Student: The target is a tyrosine specific protein phosphatases domain-containing protein from a Deltaproteobacteria bacterium: MPEVIVPFDGSYWVVENKLLAGPYPGSIDVHITDVRLRNLLGCGIRHVIDLTEGHEVYYYSKGWAHYEDRLRSLAFKLGQEVRVVNFPIVDMEVPSRLLMVKILDDIDRALAQGYPAYVHCWGGLGRTGTVVGCYLARHNMACGDEALEKIIQLRRNNPFADYPSPQTSVQREMIRSWRAGE

The starting minibinder is: MDERDRRELMEEVREFLREVERNNGNLDPEQLEKLRELFRRMSKVFADNLHDDPEFRRLYKVMKYLFFYFFFR

Tutor: All structures and outcomes here are model predictions, untested by experiment.

Student: How do the binder swaps F to Y at positions 46 and 72 affect the bound state?

Tutor: It is predicted to be about unaltered, so the start remains the running best. On helix 2, Y46 keeps the old contacts. On helix 3, Y72 trades packing against target F8 and D9 for hydrogen bonds to R36 and the Y24 backbone, with no evident net gain.

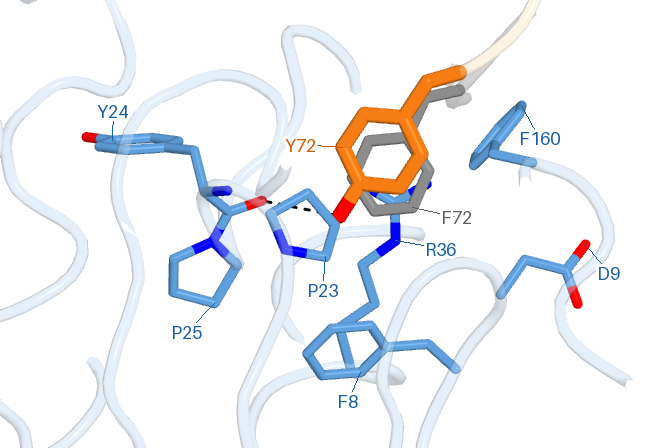
F to Y at position 72 near target Y24 and R36, with the old side chain gray, the new one orange and target residues blue. In every panel, a dashed line is a polar contact in that particular model; the text follows the consensus of the predictions, so the two can differ.

Student: Is complex formation favoured or disfavoured by R to Q at position 57 with F to E at position 67?

Tutor: Disfavoured, in the model. On helix 3, R57 forms a salt bridge with target E93, and F67 lies against target F160 and Y163. Losing either could hurt, but the variant has no reliable structure to check.

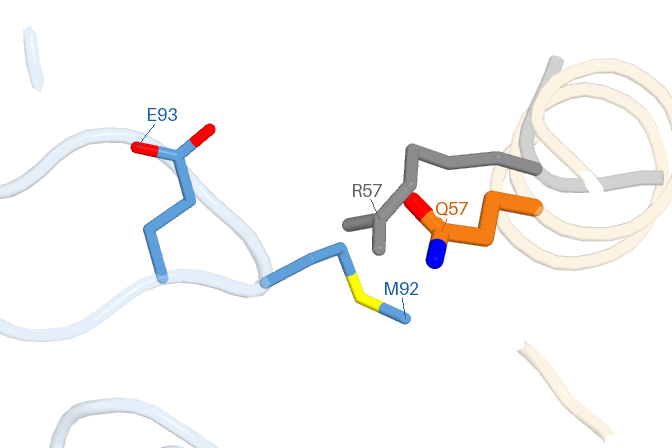
R to Q at position 57, near target M92 and E93.

Student: Do S to V at position 43 and F to L at position 68 damage the interface?

Tutor: No, binding likely holds, though neither swap is kept. V43 still meets target P164 and adds Q167, while position 68 shifts from target G123 and L125 to Y60 and W122. The new packing may offset the loss.

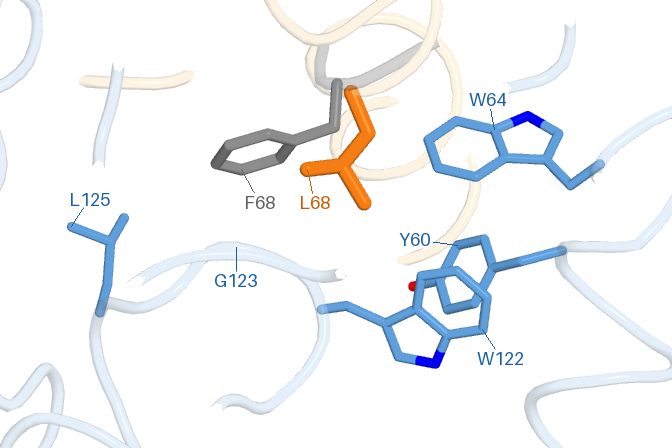
F to L at position 68, near target Y60, W122, G123 and L125.

Student: Up, down or flat: where does binding go with N to F at position 49 and R to Y at position 57?

Tutor: Down, by prediction. The swaps remove the loop asparagine that hydrogen-bonds to target R172 and the arginine that pairs with target E93. Rings may replace these polar groups poorly, but their placement is uncertain.

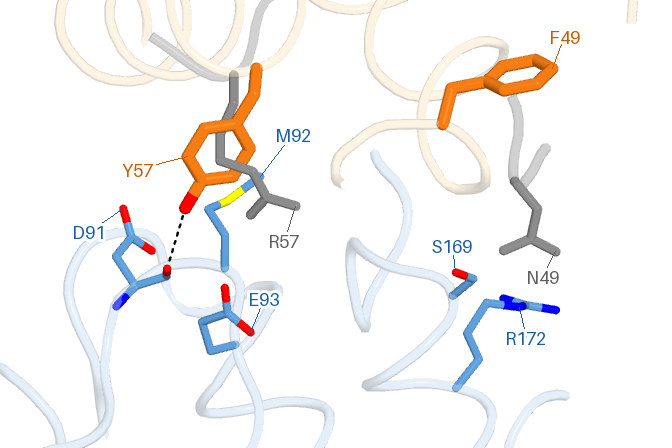
N to F at position 49 and R to Y at position 57, near target E93, S169 and R172.

Student: Is F to Y at position 67 with R to D at position 73 likely to harm binding?

Tutor: Yes, likely harmful. Originally F67 rests on two target rings, and the terminal R73 bonds through its backbone to target R36. The variant cannot be placed with confidence, so the cause stays open.

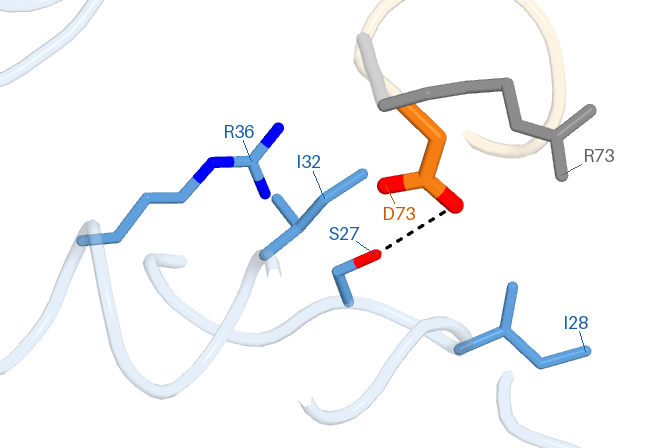
R to D at position 73, near target S27 and R36.

Student: Choose one label for H to D at position 51 with K to N at position 64: beneficial, detrimental or neutral.

Tutor: Beneficial, by a large predicted margin, and this becomes the running best. In the loop, H51 has no steady partner, whereas D51 hydrogen-bonds to both the side chain and backbone of target S169. On helix 3, K64 pairs with target D91 but sits near the positive R127. Neutral N64 instead packs against target M92 and hydrogen-bonds to Q167. An anchored loop and less repulsion may both help, but this step cannot separate them.

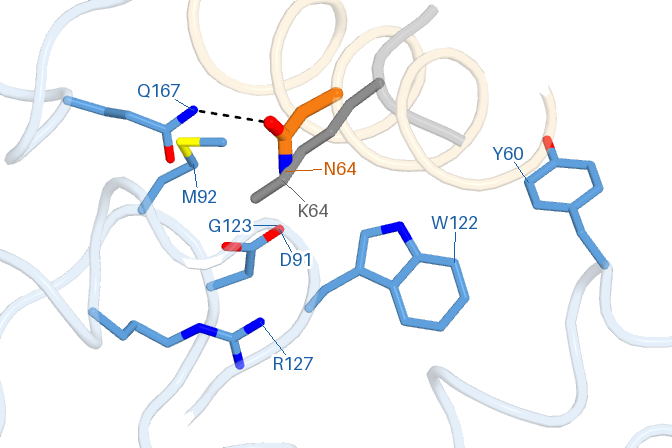
K to N at position 64, near target D91, M92, R127 and Q167.

Student: From there, what do F to L at position 67 and Y to F at position 69 do to the bound state?

Tutor: The model has it destabilised. L67 still touches target F160 and Y163, while F69 keeps target I28 and W64 but loses target Y60. Leucine may fit those rings less well, or the missing hydroxyl may matter.

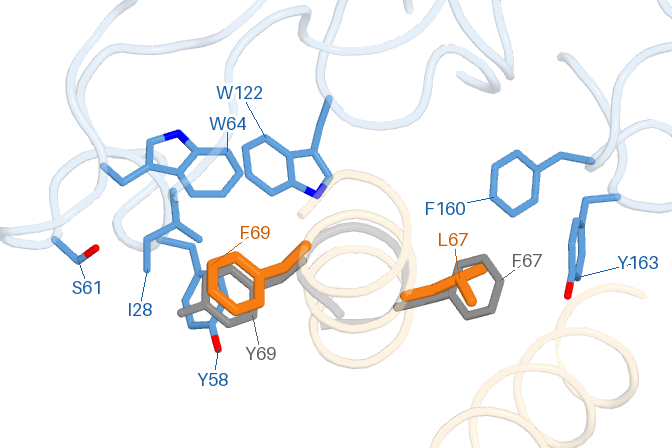
F to L at position 67 and Y to F at position 69, near target I28, W64, F160 and Y163.

Student: Do S to L at position 43 and Y to F at position 65 favour or disfavour complex formation?

Tutor: It is predicted to be strongly disfavoured. L43 adds contact with target Y163, but F65 lacks the tyrosine's hydrogen bonds to target E56 and W122. Binder D51 also loses its bonds to target S169. Extra packing seemingly cannot repay those polar losses.

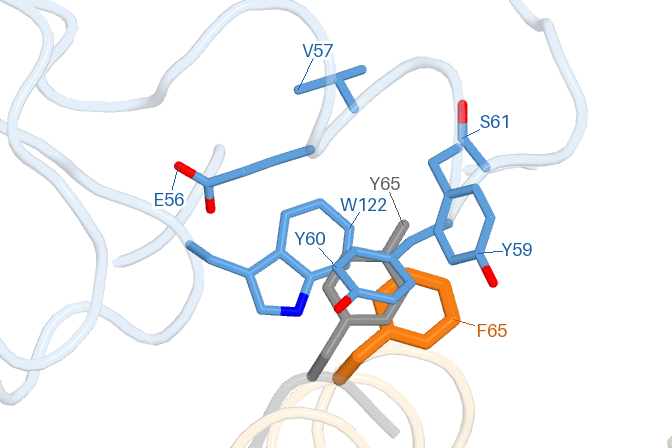
Y to F at position 65, near target E56, Y60 and W122.

Student: Would F to W at position 46 with L to E at position 66 damage the interface?

Tutor: Yes, binding likely suffers. W46 gains a hydrogen bond to the target's Q167 backbone but loses the one to R172. E66 exchanges packing against target Y60 for a salt bridge with target K62, perhaps a poor trade because charged groups are costly to take from water.

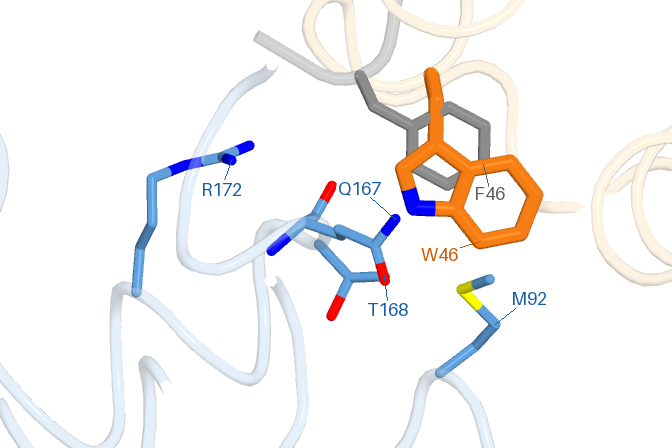
F to W at position 46, near target Q167, T168 and R172.

Student: Is binding up, down or flat with F to K at position 46 and F to E at position 67?

Tutor: Sharply down, in the prediction. K46 lets go of target Q167, T168 and R172. E67 hydrogen-bonds to target Y163 but loses F160. Both swaps replace a packing ring with a charge, which probably strips away useful hydrophobic contact.

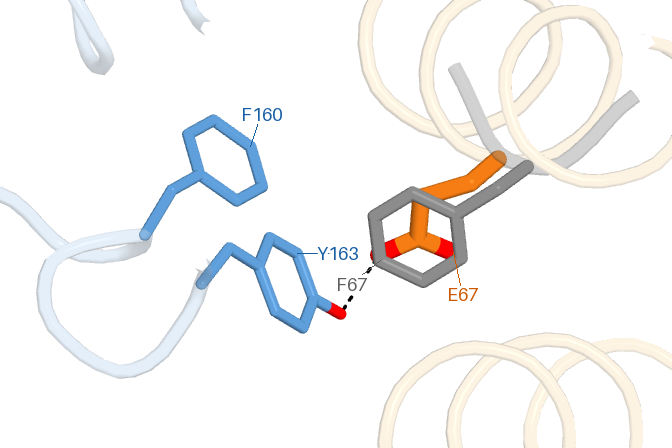
F to E at position 67, near target F160 and Y163.

Student: Are K to Y at position 61 and V to A at position 62 likely to hurt binding?

Tutor: Yes, they likely do. Y61 meets target D91 and M92 as the lysine does, and A62 loses a faint touch on target Y60. Removing a positive charge near acidic D91 might matter, but the contacts explain little.

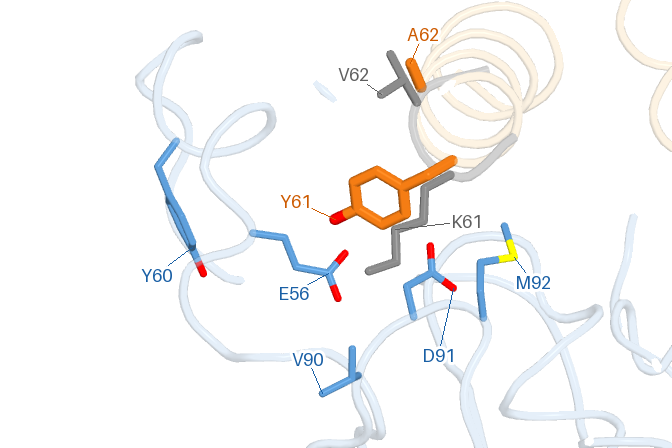
K to Y at position 61 and V to A at position 62, near target Y60, D91 and M92.

Student: Beneficial, detrimental or neutral: D to A at position 51 with R to K at position 73?

Tutor: Detrimental, as modelled. Alanine has no carboxylate to hold target S169, and K73 only grazes target R36, whose backbone partner becomes binder F72. The lost loop bonds are a plausible cause, though not an isolated one.

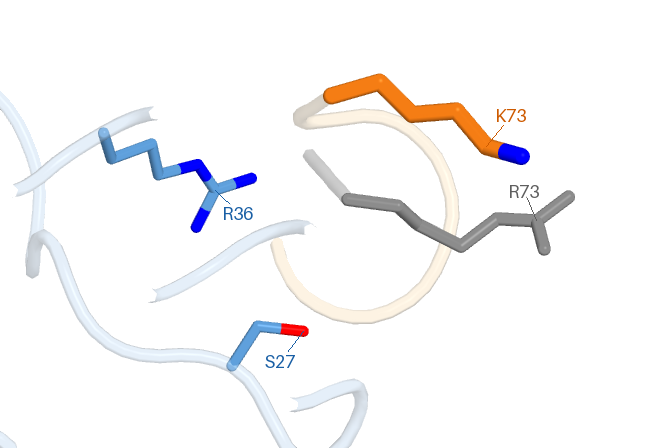
R to K at position 73, near target S27 and R36.

Student: How would you characterise the bound state after F to L at position 39 and R to Y at position 73?

Tutor: Greatly destabilised, the model suggests. L39 keeps contact with target Y163, and the backbone bond at position 73 moves from target R36 to S27. Packing elsewhere against target P164, Q167 and S169 thins, but nothing clearly accounts for so large a drop.

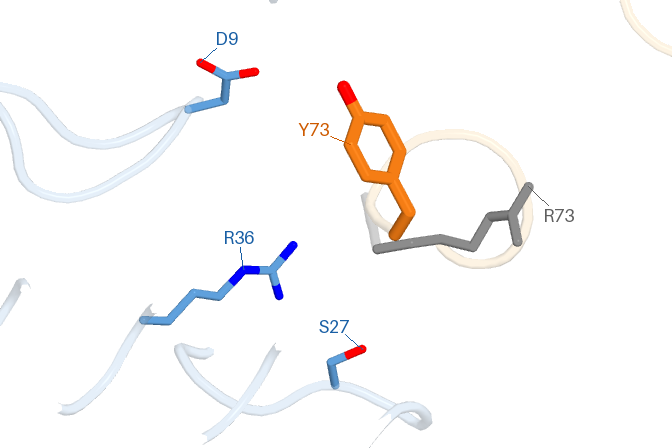
R to Y at position 73, near target S27 and R36.

Student: Is complex formation favoured or disfavoured by K to Y at position 61 with F to M at position 72?

Tutor: Heavily disfavoured, by prediction. Y61 loses target D91, and M72 keeps target P23 and F160 but loses F8. Binder Y65 and F68 also shed contacts, so helix 3 may sit less snugly.

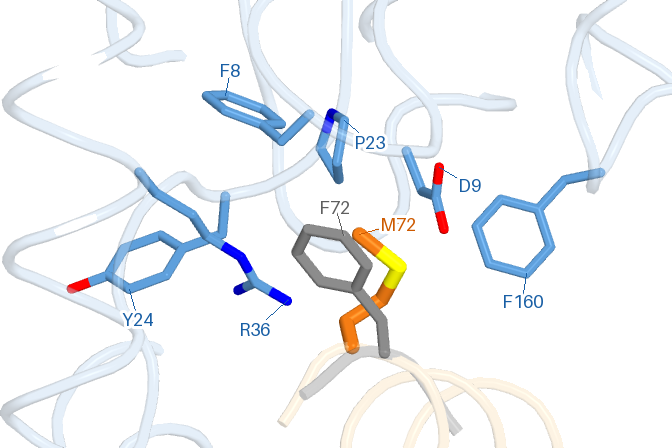
F to M at position 72, near target F8, P23 and F160.

Student: Does the interface suffer from F to V at position 68 with F to H at position 72?

Tutor: Yes, binding likely weakens. The short V68 keeps target W122 and G123 but no longer reaches L125 or F160. The more polar H72 stops packing against target F8 and R36. This largely hydrophobic patch is probably less well covered.

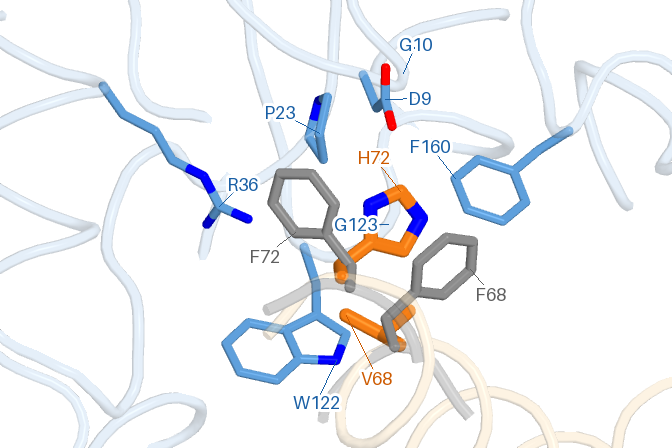
F to V at position 68 and F to H at position 72, near target P23, W122 and F160.

Student: Up, down or flat for F to L at position 72 with R to M at position 73?

Tutor: Predicted binding is up, making this the running best. L72 keeps target P23 and F160, trades packing against F8 and R36 for D9, and takes over the backbone bond to R36. M73 lies against target Y24 and W122, and its backbone bonds to S27. A flexible, nonpolar side chain plausibly suits those rings, although the gain belongs to the pair.

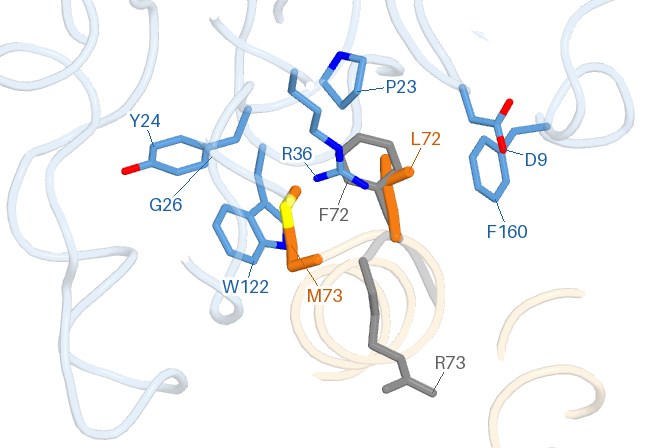
F to L at position 72 and R to M at position 73, near target P23, Y24, R36 and W122.

Student: On that design, is D to H at position 51 with Y to F at position 60 likely to harm binding?

Tutor: Yes, harm is expected. H51 loses every contact with target S169. F60 still packs against target M92 and Q167, but has no hydroxyl to bond with Q167. The missing hydrogen bonds are a reasonable explanation.

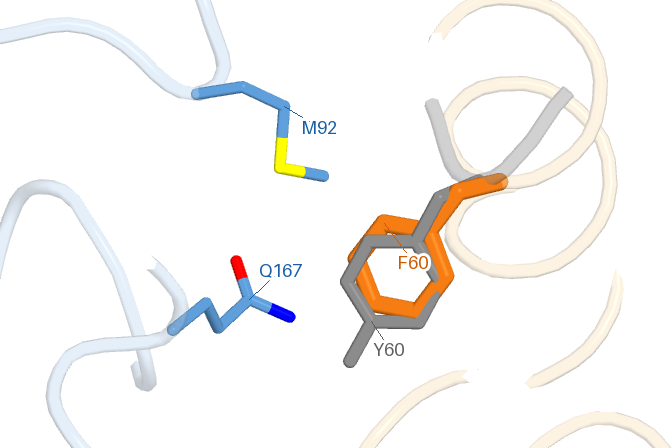
Y to F at position 60, near target M92 and Q167.

Student: Which design is best overall?

Tutor: The one carrying H to D at position 51, K to N at position 64, F to L at position 72 and R to M at position 73. It is predicted to be far better than the start, with a confidently modelled interface: MDERDRRELMEEVREFLREVERNNGNLDPEQLEKLRELFRRMSKVFADNLDDDPEFRRLYKVMNYLFFYFFLM

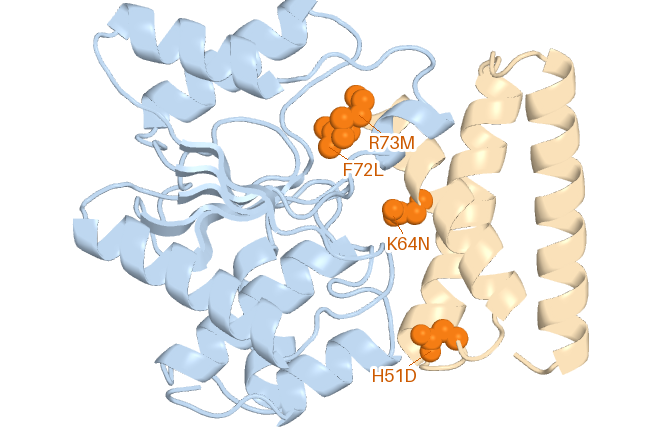
The final complex, with the target pale blue, the binder pale orange and the changed side chains as orange spheres.

Student: What does this target want from a binder?

Tutor: The predictions favour hydrophobic packing supported by well-placed hydrogen bonds. The binder's aromatic F39 and F67 cover target Y163, F46 meets target Q167 and T168, and F68 spans target W122, L125 and F160, although leucine there is tolerated in one pairing. At the tip, nonpolar L72 and M73 work together.

For polar contacts, they favour aspartate at 51 facing target S169, asparagine at 49 facing target R172, and neutral N64 with Y60 facing target Q167. They also favour keeping binder K61 and Y65.

Designs fare worse in the model when they put charges at 46 or 67, replace D51, or remove the hydroxyls at 60, 65 or 69. Every step pairs two swaps, so each single-position preference is an inference.